The target is thioredoxin: MVHKVAKKAEFDSILKSHERVAVDFTATWCGPCKMIGPKFEKLAEKYSSIKFIKVDVDENSETSEAHGISAMPTFKFFKNGLEVDKLVGANEGELDKRLLNLASL

The starting binder is a nanobody, numbered sequentially along its chain: QLQLVESGGGLVQAGGSLRLSCTASGSSDIMGWFRQGPGKEREFVASIYRSGGSTYYADSVKGRFTISRDNAKNTLYLQMNSLKSEDTAVYYCAALTMISENSVELHWGKGTRVTVSS

Predicted complex (target, then binder):
């Protein structure tokens, strides 16, 4: 199950403590987010070298604002605390492709 | 670019009422109100669908607040009754618009301050 990060301090700590992080920026009132969420959960089982987390932009607005989130779902991919890729939209194929790439960095 | 402008905030005594308005520069599928109290994270207050008028409320405001919209004027309202000191916050208008079948864009207003004095 993908961990929901409720505070920016925890989010920043995860970026410092994990080599590879994939983030689902989501909201409960977002239809496309609800459709892709279960697929993101399944992909977390496939890519064990990547830390999977999610941020609800309404509950953790400090994090979403710091990362410039204006559309949902937005997926961001981090290597050693630095953003290396971004995907906007509920596209499972593109999500898997970006995760495969992150795993190989 | 969808613009959202809130108005109607102010100082009110506990037990009182206040009505917030938000004028949008265009139509949107879902509009809502969020609030951020002193030292707190932004939280959901209420939302309303354009079609059918379906509404949702946070438990903390249910029965006291009423959300409504006038689609012809692209205007969102929040009627706040029986106000409590914990309702003190900056209130933000928000909207979701479809940018594709797979994504939505989130738009925020600048906020309007509500202070509930005891």
């Amino acid at each position: 199950m993908v961990h929901k990060v409720a505070k920016k301090a925890e989010f920043d700590s995860i970026l410092k403590s994990h080599e590879r992080v994939a983030v689902d920026f989501t909201a409960t009132w977002c239809g496309p987010c609800k459709m892709i969420g279960p697929k993101f959960e399944k992909l977390a089982e496939k890519y064990s070298s990547i830390k999977f987390i999610k941020v609800d932009v309404d509950e953790n607005s400090e994090t979403s604002e710091a990362h410039g989130i204006s559309a949902m779902p937005t997926f961001k991919f981090f290597k050693n605390g630095l953003e290396v890729d971004k995907l906007v939209g509920a596209n499972e194929g593109e999500l898997d492709k970006r995760l495969l790439n992150l795993a190989s960095l | 670019q969808l613009q959202l402008v809130e108005s109607g905030g102010g100082l009110v005594q506990a037990g009182g009422s206040l009505r917030l308005s938000c004028t949008a520069s265009g139509s949107s599928d879902i509009m809502g109100w969020f609030r951020q109290g002193p030292g707190k994270e932004r939280e959901f207050v209420a939302s309303i669908y354009r079609s059918g008028g379906s509404t949702y409320y946070a438990d903390s405001v249910k029965g006291r607040f009423t959300i409504s919209r006038d689609n012809a004027k692209n205007t969102l309202y929040l009627q706040m009754n029986s106000l409590k000191s914990e309702d003190t916050a900056v209130y933000y208008c928000a909207a979701l618009t479809m940018i594709s079948e797979n994504s939505v864009e989130l738009h925020w207003g600048k906020g309007t301050r509500v202070t509930v004095s005891s």

All structures and binding outcomes described here are computed predictions, not measurements.

What happens when the binder's Tyr49 is changed to Phe and its Ser103 to Ala?

Result: The variant ranks worse, so the starting design remains the running best. Tyr49 had no stable contact, and Ser103 only grazed target Pro32, Met72, Pro73 and Gly89. The variant cannot be placed reliably on the target, leaving the cause open.

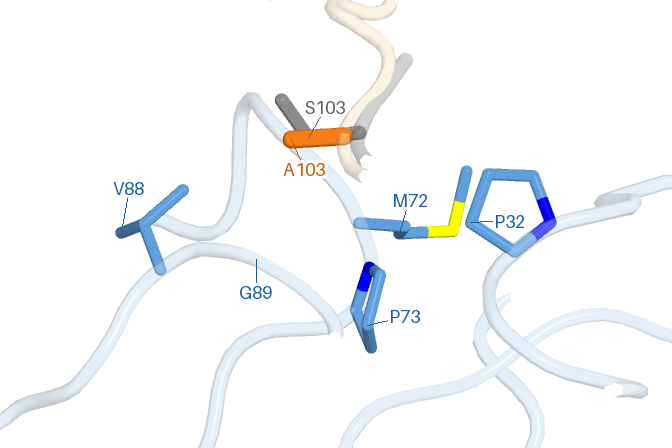
Ser103 to Ala near target Pro32, Met72 and Pro73, with the old side chain gray, the new one orange and target residues blue. Here and below, any dashes link polar atoms that lie close in one sampled model; the text counts only contacts that most of the models share.

How does the binder fare with Met98 to Arg and Leu106 to Arg?

Result: The pair is predicted to strengthen binding and is carried forward. Position 98 makes no lasting contact either way. Arg106 keeps leucine's packing against target Trp29 and Met72 and its backbone hydrogen bond with target Ser70. It adds a hydrogen bond to the target's Val57 backbone and a salt bridge with target Asp58, the likely source of the gain.

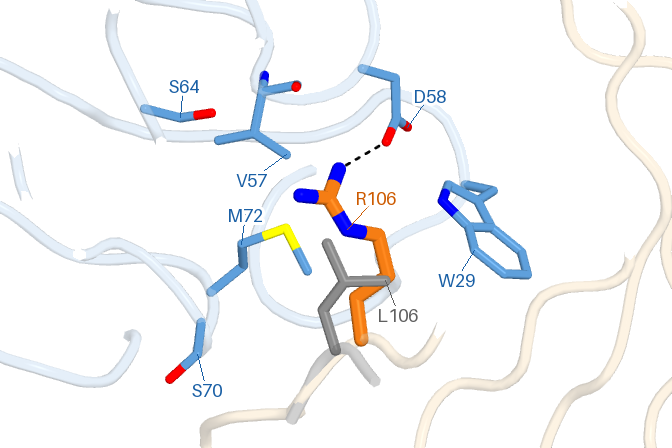
Leu106 to Arg among target Trp29, Val57, Asp58 and Met72.

What follows from Ser47 to Met with Ala94 to Phe?

Result: This variant ranks far worse than the running best and has no dependable binding geometry. Ala94 rested against target Trp29 and Ser47 brushed it, so larger side chains may crowd that ring.

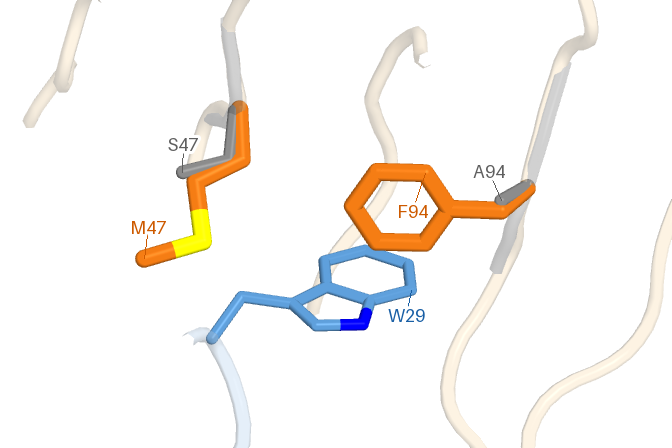
Ser47 to Met and Ala94 to Phe beside target Trp29, overlaid on the earlier design's pose.

What about Ser47 to Gly, Ser103 to Asn and Glu105 to Leu?

Result: Together they are expected to reduce affinity sharply and are dropped. The original residues touched the target only lightly, Glu105 at target Ser70 and Ala71. Without a credible model of the complex, no single replacement can be blamed.

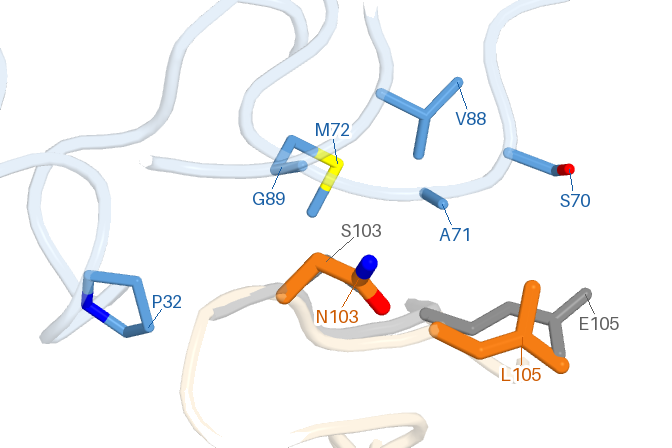
Ser103 to Asn and Glu105 to Leu near target Pro32, Ser70, Ala71 and Met72.

How do Gly32 to Asp, Asn102 to Tyr and Ser103 to Asn compare with the running best?

Result: They rank far worse, with no trustworthy placement. Gly32 lay beside target Trp29, where a charge may be unwelcome, and Asn102 shared a backbone hydrogen bond with target Ala90. Asn103 recurs from the previous variant, but again not alone.

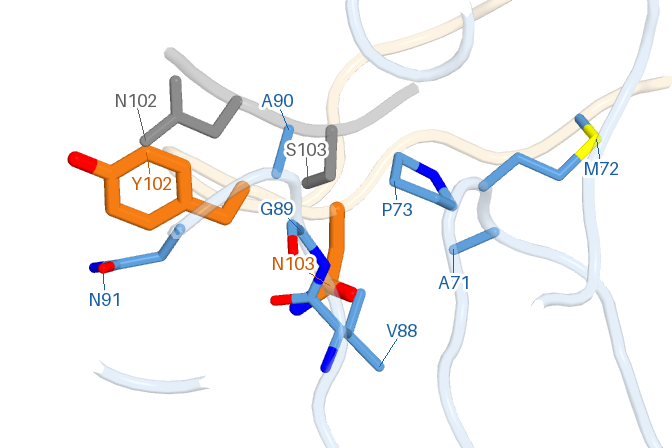
Asn102 to Tyr and Ser103 to Asn near target Met72, Gly89 and Ala90, overlaid on the earlier design's pose.

What is the effect of Ile30 to Val with Gly52 to Ser?

Result: The variant is expected to enhance affinity and becomes the running best. Val30 still lies against target Trp29, while position 52 stays uninvolved. The binder's Tyr49 gains a hydrogen bond to that tryptophan's backbone, perhaps because the shorter valine allows a closer approach.

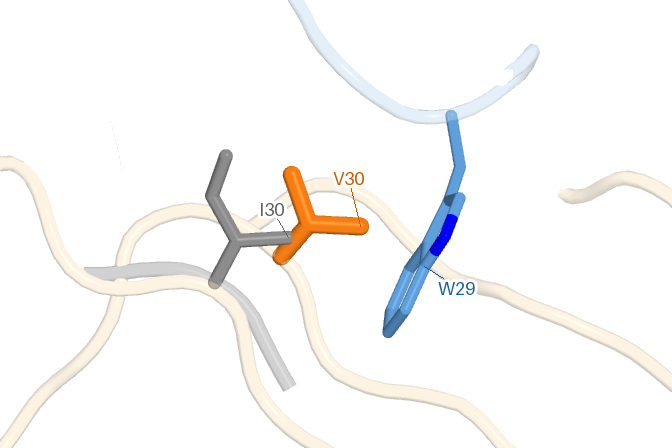
Ile30 to Val beside target Trp29.

Where do Asn102 to Leu and Ser103 to Ala leave the design?

Result: They are predicted to be neutral and are not kept. Leu102 retains the contacts with target Gly89 and Ala90 and also reaches target Asn91, while Ala103 skims the same surface as serine. Extra contact need not bring a better ranking.

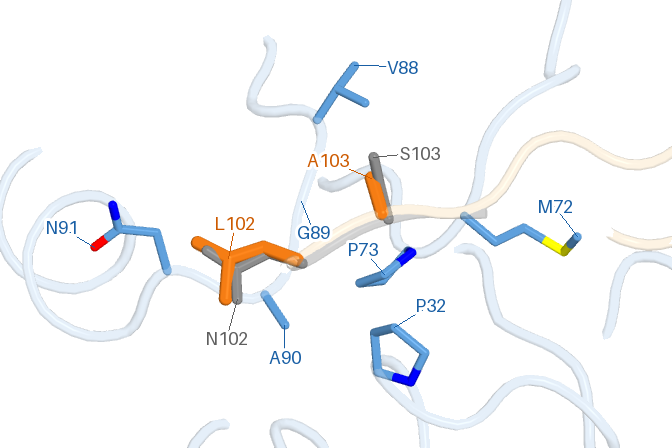
Asn102 to Leu and Ser103 to Ala near target Met72, Gly89, Ala90 and Asn91.

What if Asn102 to Leu comes with Met31 to Val?

Result: This pairing is predicted to weaken binding, and the running best stands. Leu102 again reaches target Asn91, and position 31 still only grazes target Trp29. The previous variant casts suspicion on Val31, though the contacts offer no explanation.

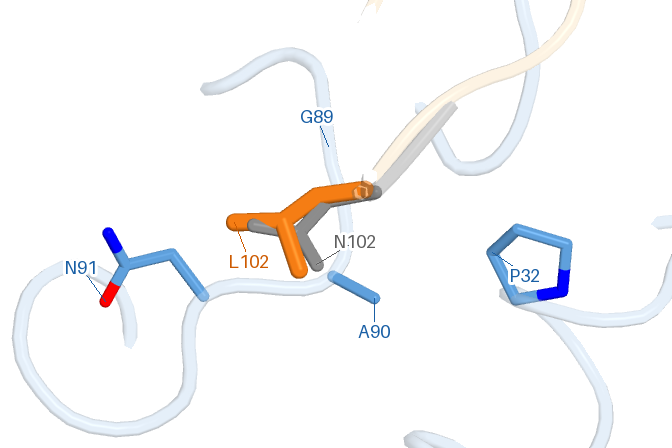
Asn102 to Leu beside target Gly89, Ala90 and Asn91.

How does the design respond to Asn102 to Thr and Val104 to Tyr?

Result: It ranks worse, and neither replacement stays. Thr102 preserves asparagine's contacts. Val104 nestled against target Cys30, Pro32 and Met72; tyrosine keeps the backbone hydrogen bond with that methionine but loses the packing against it, suggesting that the ring fits less snugly.

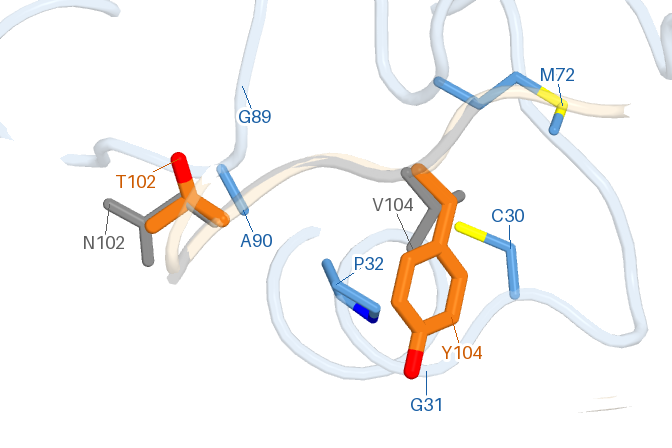
Val104 to Tyr and Asn102 to Thr near target Cys30, Pro32, Met72 and Ala90.

And if Asn102 to Thr accompanies Gly32 to Phe?

Result: The combination is predicted to be deleterious and is set aside. Phe32 presses against target Trp29, but the binder's Val30 and Phe34 lose their packing there, and Tyr49 loses its hydrogen bond to that residue. The new ring appears to displace its neighbours.

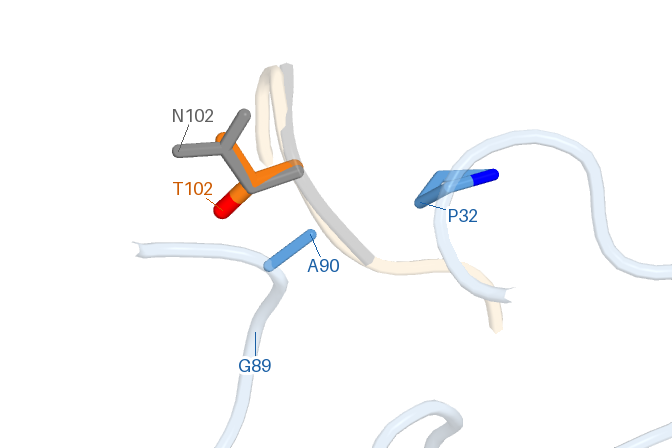
Asn102 to Thr beside target Pro32, Gly89 and Ala90.

What comes of Gly32 to Ser with Ala95 to Trp?

Result: Predicted binding weakens greatly, so both are discarded. The original small residues sat at the edge of target Trp29. Added bulk may disturb that site or the nanobody's fold, but the modelled complex is too uncertain to tell.

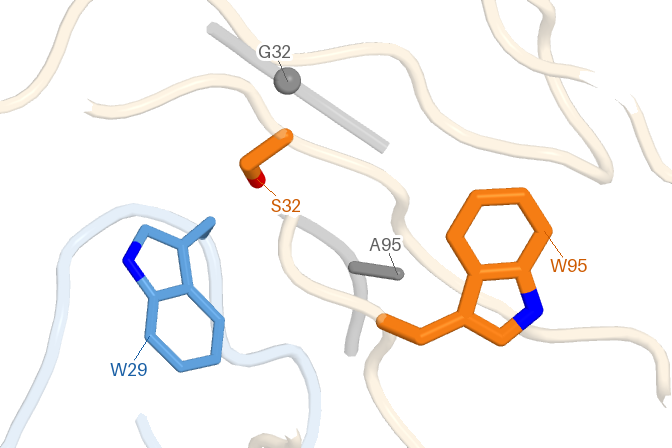
Gly32 to Ser and Ala95 to Trp beside target Trp29.

How do Tyr49 to Trp and Ala95 to Ile perform?

Result: They rank worse than the running best. Tyr49 formed hydrogen bonds with target Lys34 and the target's Trp29 backbone. Tryptophan makes neither, a plausible cost, while position 95 remains marginal to the interface.

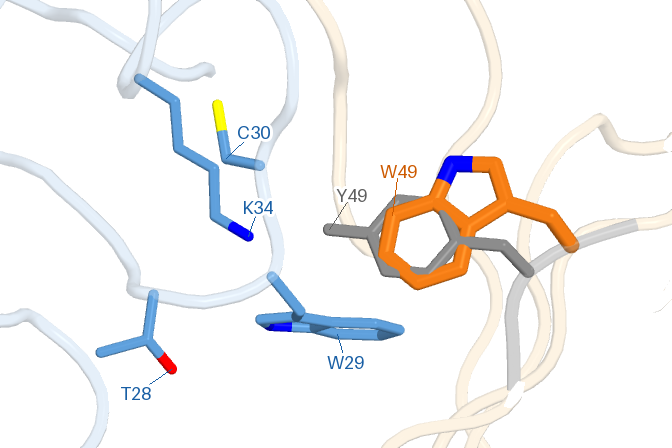
Tyr49 to Trp near target Trp29, Cys30 and Lys34.

What does Ser47 to Gly do alongside Ser103 to Arg?

Result: A large drop in affinity is expected, and the variant, which finds no convincing placement, is left behind. Arginine may be too long for serine's spot near target Pro32 and Met72. However, Gly47 also appeared in an earlier steep loss, so either could be responsible.

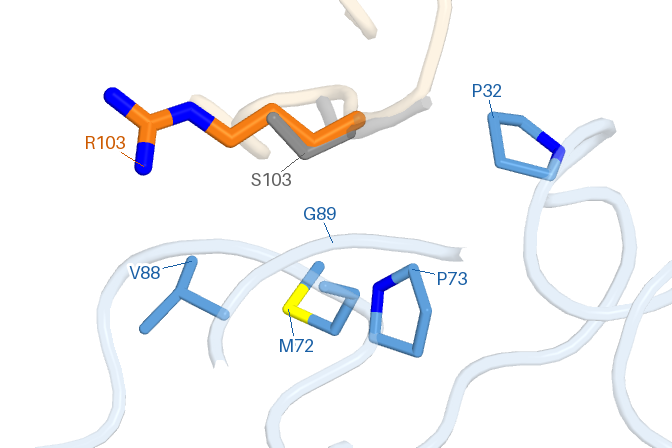
Ser103 to Arg among target Pro32, Met72, Val88 and Gly89.

What happens with Tyr49 to Lys and Arg106 to Leu?

Result: The pair is predicted to weaken binding and is not adopted. Lys49 loses tyrosine's hydrogen bonds and holds no stable contact, possibly repelled by target Lys34. Leu106 lies against target Trp29 and Met72 but cannot form the salt bridge with target Asp58.

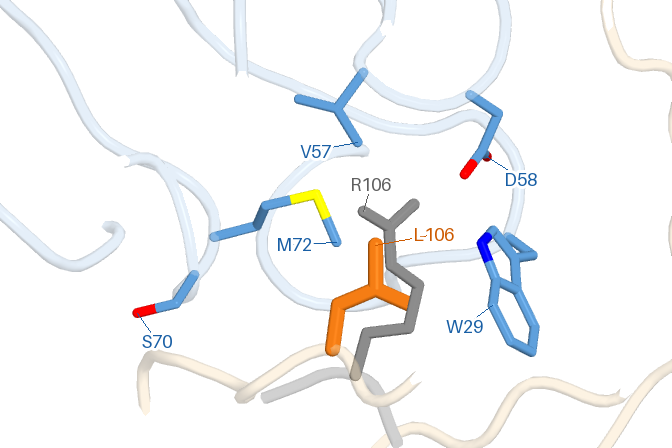
Arg106 to Leu among target Trp29, Asp58 and Met72.

How does the binder fare with Val30 to Ala and Met31 to Asp?

Result: The variant ranks better and takes over as the running best. Ala30 still sits against target Trp29, and Asp31 touches it as lightly as methionine did. These unchanged contacts do not explain the gain.

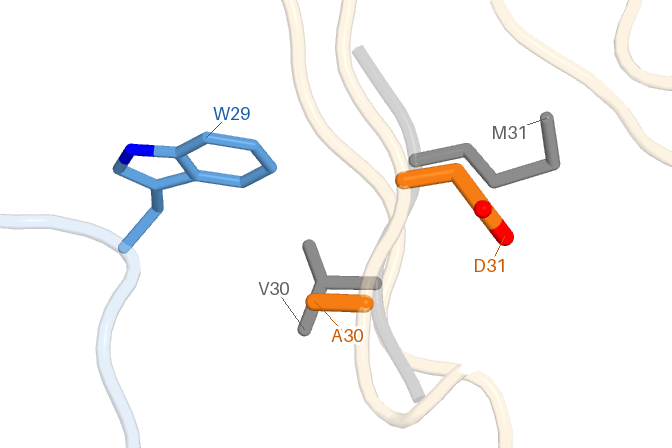
Val30 to Ala and Met31 to Asp beside target Trp29.

What is the effect of Ala30 to Ser, Tyr49 to Phe and Asn102 to Leu?

Result: The set is predicted to be beneficial and is kept. Phe49 gives up tyrosine's hydrogen bonds but lies against target Trp29, Cys30 and Lys34. Ser30 now bonds to the target's Trp29 backbone, and Leu102 extends to target Asn91. Serine may take over the job of tyrosine's hydroxyl, which the first variant, with Phe49 and Ile30, could not do. The separate contributions remain unknown.

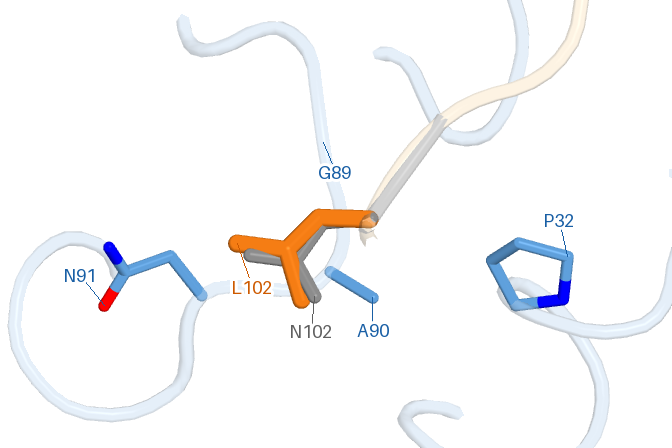
Asn102 to Leu near target Pro32, Gly89, Ala90 and Asn91.

That variant is the best overall, ranking far better than the start with a confidently predicted interface. It carries Ile30 to Ser, Met31 to Asp, Tyr49 to Phe, Gly52 to Ser, Met98 to Arg, Asn102 to Leu and Leu106 to Arg.

Its sequence is: QLQLVESGGGLVQAGGSLRLSCTASGSSDSDGWFRQGPGKEREFVASIFRSSGSTYYADSVKGRFTISRDNAKNTLYLQMNSLKSEDTAVYYCAALTRISELSVERHWGKGTRVTVSS

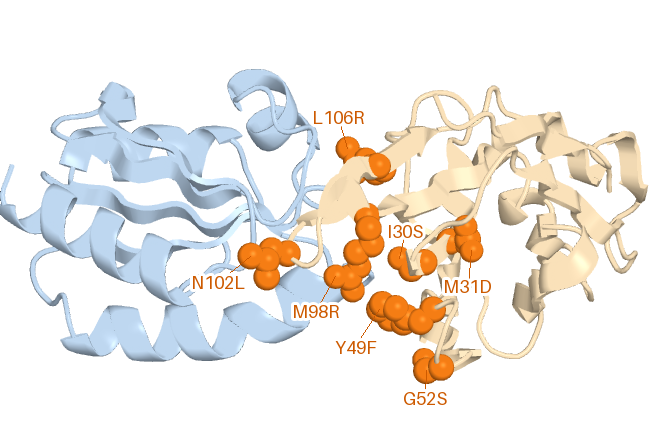
The whole final complex, with the target pale blue, the binder pale orange and side chains that differ from the start as orange spheres.

The predictions favor a binder that surrounds target Trp29 without crowding it. The binder's Phe34, Phe49, Ala94 and Leu96 supply nonpolar surface, helped by Ser47. Position 30 seems to suit a small side chain, with serine offering a hydrogen bond when position 49 lacks a hydroxyl. At 106 they favor arginine, which can lie along the tryptophan while pairing its charge with target Asp58.

Binder positions 102 and 104 anchor a second patch through backbone hydrogen bonds with target Ala90 and Met72. Compact valine suits 104, while 102 accepts asparagine or leucine. The binder's Arg98 also meets target Pro32 in the final model.

The predictions favor keeping binder Gly32, Ser47, Ala94 and Ala95, and a small residue at 103. They argue against Trp or Lys at 49, Tyr at 104 and giving up the salt bridge at 106. Because every variant combined replacements, each of these preferences is an inference.